Designing a minibinder against a putative Pasteurellaceae transcriptional regulator

The target is a putative transcriptional regulator from Pasteurellaceae, possibly one domain of it: MIQTHRFDIVKYLDSDEAIAAYLTEIAETGDSNDFIIALGDVARAKGIAEIAQKTGLARESIYKALTNGSKPRFDTVMRIMQALNLKPQYAMHSN

The starting binder has 83 residues: MTYDDLRDMFFELTENFEEVKNSDLSPEEKLEEIDELQRELEEIMRLFKENQVKTKALAQGMEDTREHLAEYREQVEAELAAQ

Here is the predicted structure of the unmutated complex.
Amino acid sequence: MIQTHRFDIVKYLDSDEAIAAYLTEIAETGDSNDFIIALGDVARAKGIAEIAQKTGLARESIYKALTNGSKPRFDTVMRIMQALNLKPQYAMHSN
Amino acid sequence: MTYDDLRDMFFELTENFEEVKNSDLSPEEKLEEIDELQRELEEIMRLFKENQVKTKALAQGMEDTREHLAEYREQVEAELAAQ
Repeated sequence: MIQTHRFDIVKYLDSDEAIAAYLTEIAETGDSNDFIIALGDVARAKGIAEIAQKTGLARESIYKALTNGSKPRFDTVMRIMQALNLKPQYAMHSN
Repeated sequence: MTYDDLRDMFFELTENFEEVKNSDLSPEEKLEEIDELQRELEEIMRLFKENQVKTKALAQGMEDTREHLAEYREQVEAELAAQ
């Protein structure tokens, strides 16, 4: 049997610094779908079970919210980020 | 080109690499496939350097794959030389 392994970015999200950098890099110039995908990567790296426990969301709800192309409620996104101990920083962009 | 586009191109390359490693191709055929993969990776890395969205995680993944391709090429070259 031949087993195919896709590149998995989670392998490179092995510290809080790497995670914070990843999300910041995407948030600055990516679109919203890029960010949802990136948040999903981070959730997998940190552990979905812990996020579910902290948020009170079912594991399936977290998976669905962080799937490519999903349109999760903003309050769901904020709860997940809070469970990940993420502190967003804001700056005013000039156009 | 979006960050997602670059991720998809790179993901596909890594899947193709695994398929070559797990194939019944001859060493000569594998070297041809590895040559193509190496050229494709260099193109993807060039596009990444020019992209507005860059991540250290993807950059490291690409560098690691560059090394793995070179290592596997050496293994296949040794197999060919032993024939």

The site combines the target's N-terminal loop, including His5, Arg6 and Phe7, with a helical surface bearing Ile9, Tyr12, Tyr22, Ile26, Ile37 and the acidic Glu25, Asp34 and Asp41. All structures and binding effects here are computed and would need confirming by experiment. Each round is compared with the baseline, the best design so far.

Problem 1. The starting binder has no reliable pose, so its contacts are unknown. What affinity change is expected with asparagine in place of its loop residue Thr55?

Solution. A predicted decrease. The variant also lacks a reliable pose, so contacts cannot explain the loss.

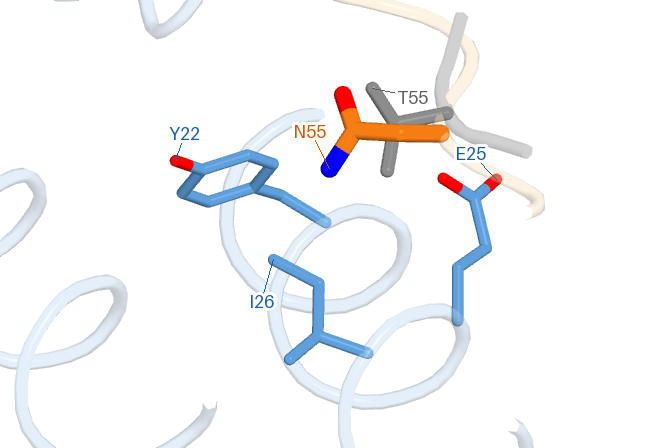
Asparagine (orange) in place of Thr55 (gray), with target Tyr22, Glu25 and Ile26 (blue). Throughout, dashed lines are the polar contacts of just the one model drawn; the text counts only contacts that most of the models share.

Problem 2. True or false: tyrosine in place of Glu15, on the binder's first helix, strengthens binding.

Solution. False; predicted binding weakens. Neither version docks convincingly, leaving the cause open.

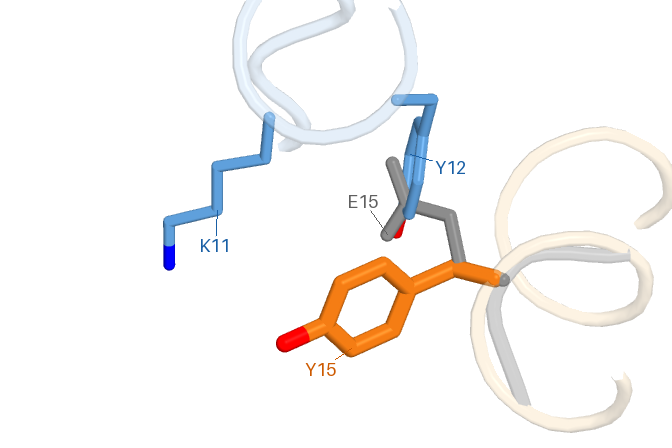
Tyrosine in place of Glu15, with target Lys11 and Tyr12 and the old binder overlaid on the new pose.

Problem 3. How does leucine in place of Tyr3, early in the same helix, change affinity?

Solution. It probably lowers it, by the prediction. Placement remains too uncertain to suggest why.

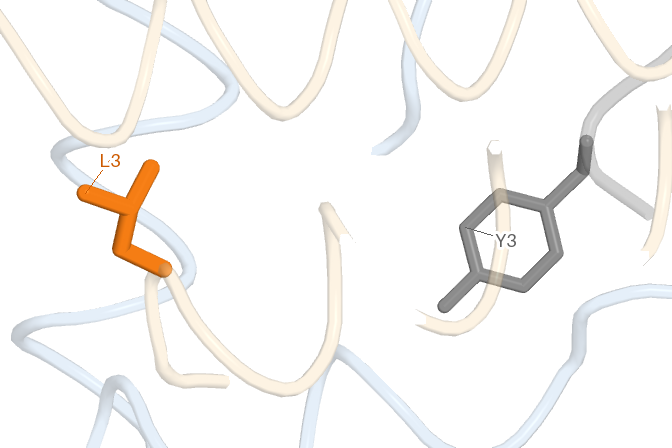
Leucine in place of Tyr3, with the old binder overlaid on the new pose and no target residue nearby.

Problem 4. Is valine in place of Phe11, also on the first helix, harmful or helpful?

Solution. Helpful in the model, and Val11 joins the baseline. It only grazes target Phe7, so the gain may come from removing a bulky ring that kept the helix from settling.

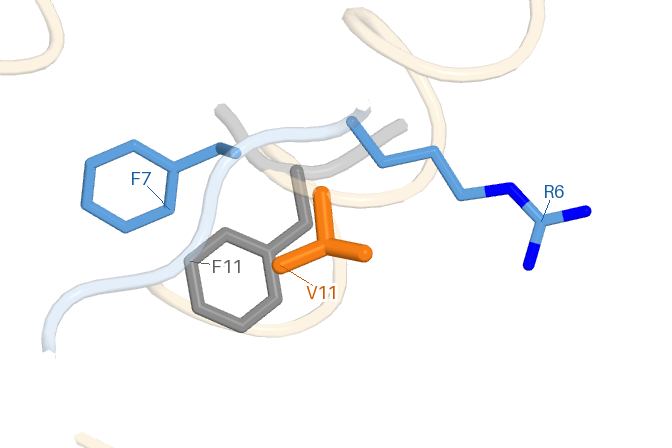
Valine in place of Phe11, with target Arg6 and Phe7.

Problem 5. First-helix Asp4 rests against target Ile37, and its backbone hydrogen-bonds to target Asp34. What affinity change is expected with tyrosine in its place?

Solution. A predicted increase, and Tyr4 is kept. It preserves both contacts and reaches target Asn68. Binder Arg7 gains a hydrogen bond to target Tyr22 and no longer sits near the like-charged target Arg44. A neutral ring probably suits this partly greasy, partly acidic patch better than a carboxylate.

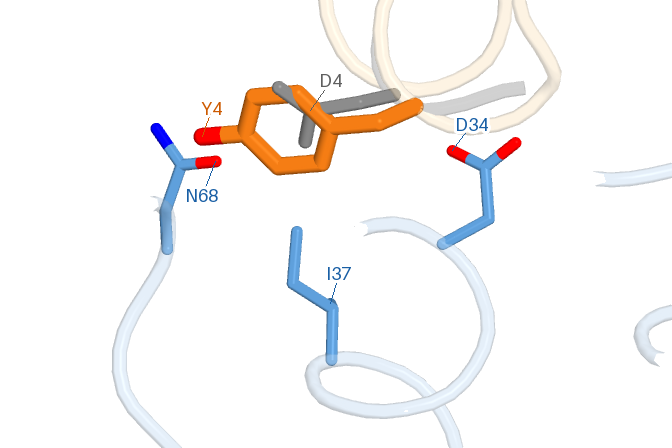
Tyrosine in place of Asp4, with target Asp34, Ile37 and Asn68.

Problem 6. First-helix Glu18 lies against target His5. True or false: aspartate in its place strengthens binding.

Solution. False; predicted binding is essentially unchanged, and Glu18 stays. Asp18 merely brushes target Thr4, and keeping the charge may make the shortening tolerable.

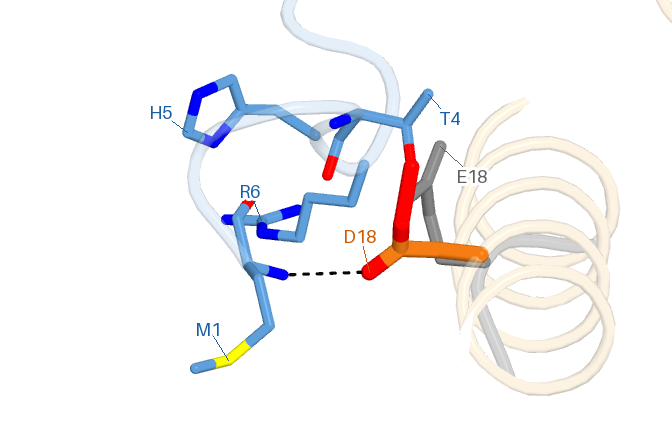
Aspartate in place of Glu18, with target Thr4, His5 and Arg6.

Problem 7. First-helix Phe10 leans on target Phe7. How does tryptophan in its place change affinity?

Solution. It is predicted to lower it. Trp10 trades Phe7 for target Asp8, Ile9 and Tyr12. The hydrogen bonds from binder Tyr4 and Arg7 to target Asp34 and Tyr22 disappear, and Arg7 again approaches target Arg44. The larger ring seems to displace the binder.

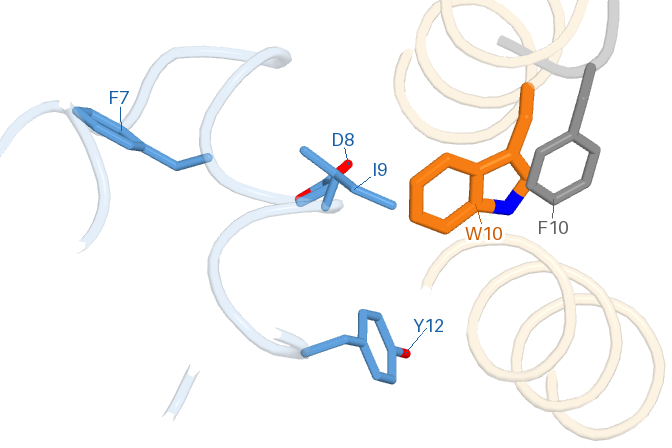
Tryptophan in place of Phe10, with target Phe7, Asp8, Ile9 and Tyr12.

Problem 8. Binder Phe10 and Thr14 touch target Phe7, Thr14 also hydrogen-bonding to its backbone, while third-helix Ala57 meets target Ile9. Is it harmful or helpful to put arginine in place of Phe10, isoleucine in place of Thr14 and methionine in place of Ala57?

Solution. Very harmful to predicted binding, with no dependable pose left. Losing the ring, losing the hydroxyl or crowding position 57 could each contribute.

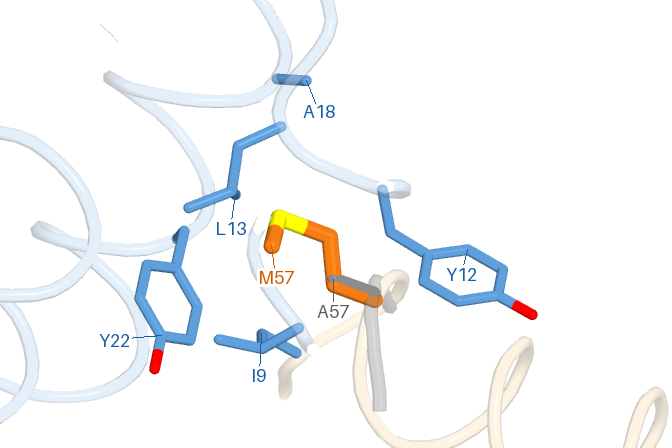
Methionine in place of Ala57, overlaid on the earlier pose, with target Ile9, Tyr12 and Tyr22.

Problem 9. Binder Glu18 touches target His5, Thr55 touches target Tyr22 and Ile26, and the backbone of third-helix Lys56 hydrogen-bonds to target Glu25. What affinity change is expected with aspartate in place of Glu18, isoleucine in place of Thr55 and serine in place of Lys56?

Solution. A predicted increase, and all three enter the baseline. Asp18 contacts target Thr4 and His5 and hydrogen-bonds to the backbone of His5 and Arg6. Ile55 extends its packing to Glu25, while Ser56 adds a side-chain hydrogen bond to that glutamate. These short polar side chains may anchor the binder, but this round cannot apportion credit.

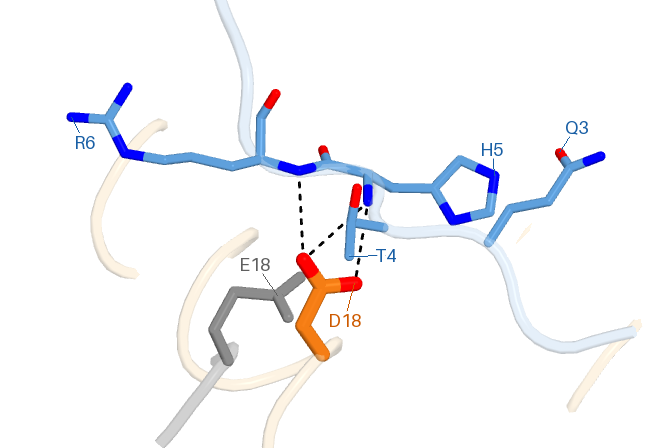
Aspartate in place of Glu18, with target Gln3, Thr4, His5 and Arg6.

Problem 10. Binder Ala57 sits against target Ile9. True or false: methionine in its place, alone, strengthens binding.

Solution. False; predicted binding gets far weaker, and the pose becomes unreliable. There is probably too little room for a long side chain, which could suffice to explain round 8.

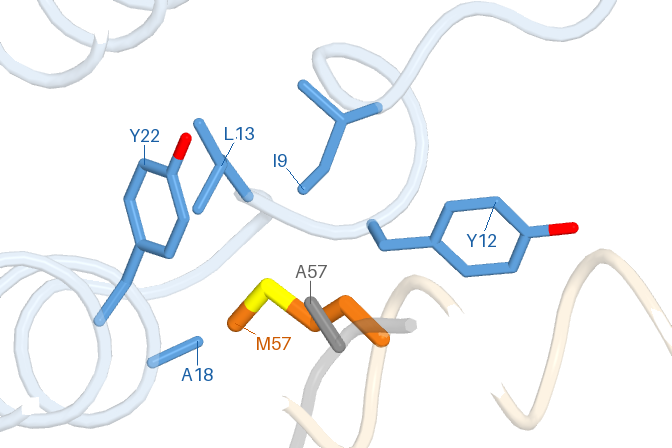
Methionine in place of Ala57, with target Ile9, Tyr12, Leu13, Ala18 and Tyr22.

Problem 11. Binder Ser56 hydrogen-bonds to target Glu25 through both backbone and side chain. How does lysine in its place change affinity?

Solution. It sharply lowers modelled affinity, and no trustworthy pose remains. This reversal isolates serine's value in the baseline: its short hydroxyl apparently suits Glu25 better than a flexible positive charge.

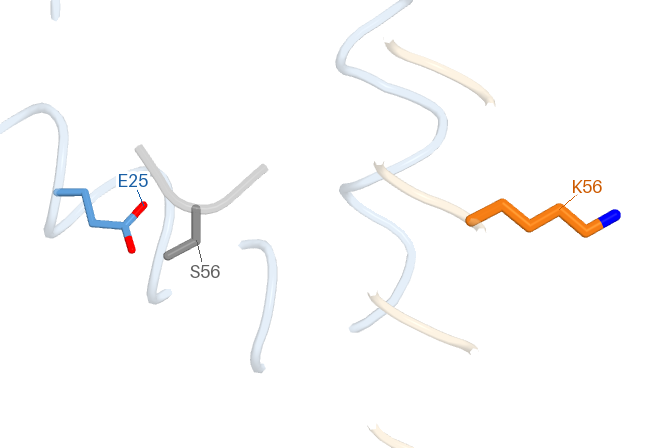
Lysine in place of Ser56, overlaid on the earlier pose, with target Glu25.

Problem 12. Is tryptophan in place of Ala57, against target Ile9, harmful or helpful?

Solution. Severely harmful, by the prediction, and the binder no longer docks reliably. Flexible methionine and rigid tryptophan both fare badly, suggesting that size is the obstacle.

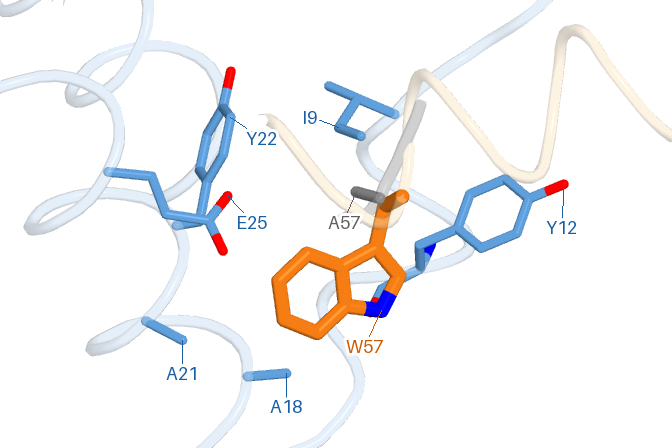
Tryptophan in place of Ala57, with target Ile9, Tyr12, Tyr22 and Glu25.

Problem 13. First-helix Arg7 touches target Phe7 and Ile9, hydrogen-bonds to Tyr22 and forms a salt bridge with Asp41, close to Arg44. On the binder's third helix, Leu58 meets target Phe7 and His68 meets target His5. What affinity change is expected with tryptophan in place of Arg7, phenylalanine in place of Leu58 and leucine in place of His68?

Solution. A predicted decrease. Trp7 lies against target Phe7, Ile9 and Tyr22 without arginine's polar bonds, Phe58 retains Phe7, and Leu68 has no lasting partner. Binder Tyr3 also shifts from target Tyr22 to Thr29 and Asp34. The lost salt bridge is a plausible cause, though not isolated.

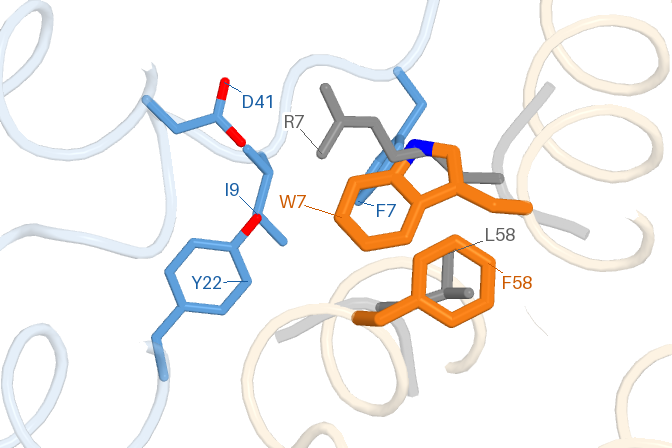
Tryptophan in place of Arg7 and phenylalanine in place of Leu58, with target Phe7, Ile9, Tyr22 and Asp41.

Problem 14. Binder Val11 contacts target Arg6 and Phe7, first-helix Asn22 grazes target Ile2, and third-helix Gly61 skims target Phe7 and Tyr12. True or false: tryptophan in place of Val11, valine in place of Asn22 and isoleucine in place of Gly61 together strengthen binding.

Solution. False; computed binding is much weaker, with no credible pose. Bulk at 11 or 61 may crowd target Phe7, echoing round 4, but the mutations cannot be judged separately.

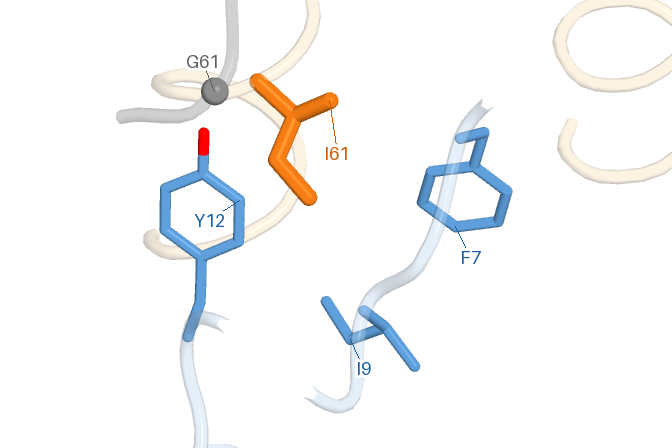
Isoleucine in place of Gly61, with target Phe7, Ile9 and Tyr12.

Problem 15. Binder Leu58 presses on target Phe7. How does phenylalanine in its place, alone, change affinity?

Solution. It is predicted to raise it, and Phe58 joins the baseline. Its partner is still Phe7, so the contacts do not explain the gain. Round 13's loss probably arose from the other mutations.

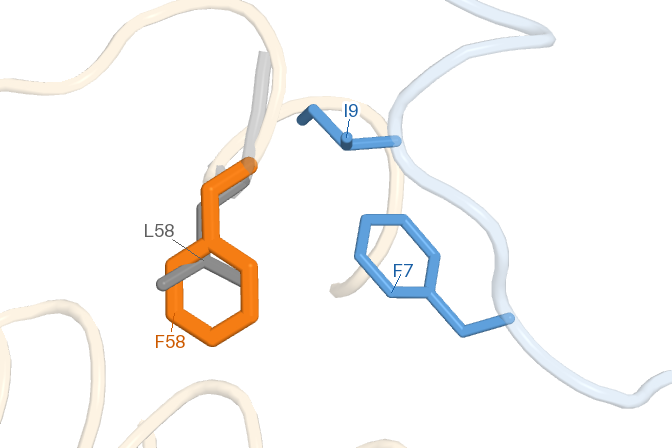
Phenylalanine in place of Leu58, with target Phe7 and Ile9.

Problem 16. Is valine in place of Phe58, against target Phe7, harmful or helpful?

Solution. Neither; it is roughly neutral in the model, and Phe58 stays. Val58 still touches Phe7, while binder Tyr4 rearranges its contacts around target Asp34. An aromatic ring seems unnecessary, and shape may matter more than size.

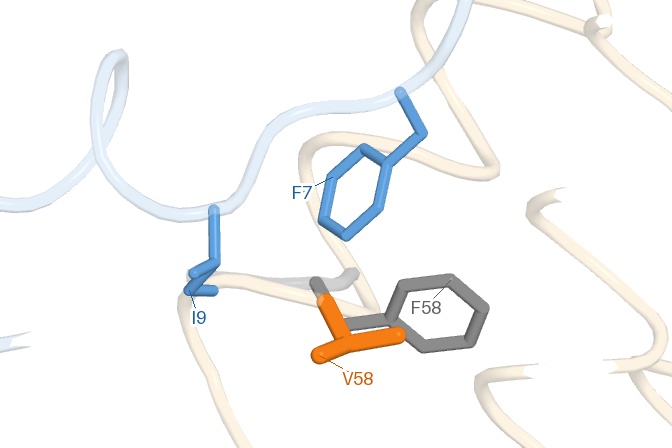
Valine in place of Phe58, with target Phe7 and Ile9.

Problem 17. Binder Tyr4 lies against target Asp34 and Ile37 and hydrogen-bonds to the backbone of Asp34 and Ala38. What affinity change is expected with aspartate in its place?

Solution. A large predicted decrease. Asp4 scarcely reaches Asp34, while binder Tyr3 and Arg7 lose their packing against target Tyr22 and Phe7, respectively. Shorter reach and repulsion between acids are likely reasons, consistent with round 5.

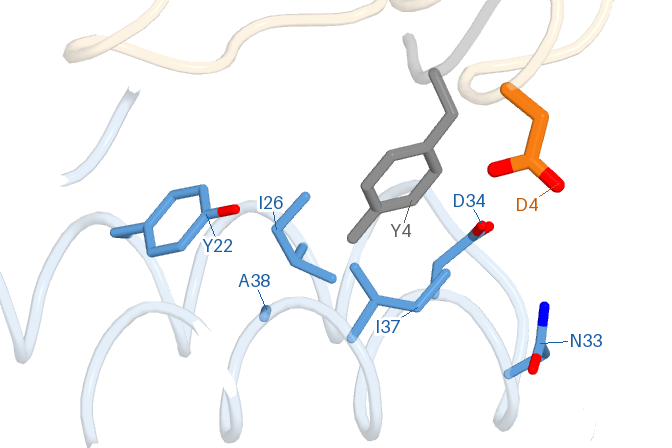
Aspartate in place of Tyr4, with target Asp34, Ile37 and Ala38.

The best design in the series, predicted to bind far better than the start, is that of round 15: MTYYDLRDMFVELTENFDEVKNSDLSPEEKLEEIDELQRELEEIMRLFKENQVKISAFAQGMEDTREHLAEYREQVEAELAAQ

It carries Tyr4, Val11, Asp18, Ile55, Ser56 and Phe58, and its interface is modelled with confidence.

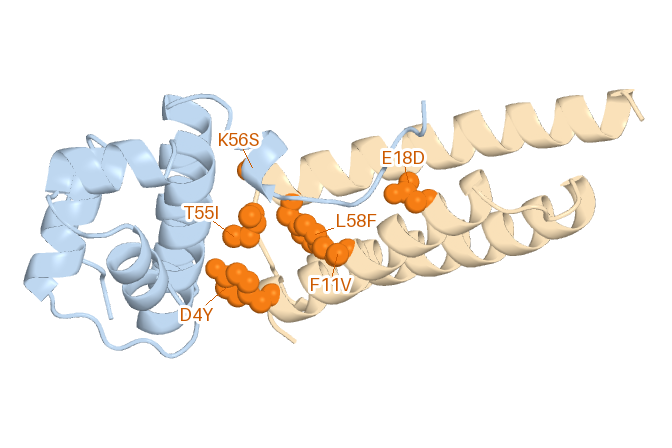
The final complex, with the target pale blue, the binder pale orange and side chains that differ from the start as orange spheres.

The predictions favor a binder that surrounds target Phe7 with closely fitted side chains: phenylalanine at 10, compact valine at 11, and phenylalanine or valine at 58. Binder Thr14 and Asp18 hydrogen-bond to the backbone of the same target loop, although Asp18 alone is neutral, and Glu15 pairs with target Arg6.

Against the target's helices, they favor tyrosines at binder positions 3 and 4, arginine at 7 to pair with target Asp41, and serine at 56 for target Glu25. Isoleucine at 55 covers target Tyr22 and Ile26, though neither it nor Arg7 is tested alone. They disfavor aspartate at 4, lysine at 56, tryptophan at 10, an aromatic ring at 11 and bulky replacements for Ala57.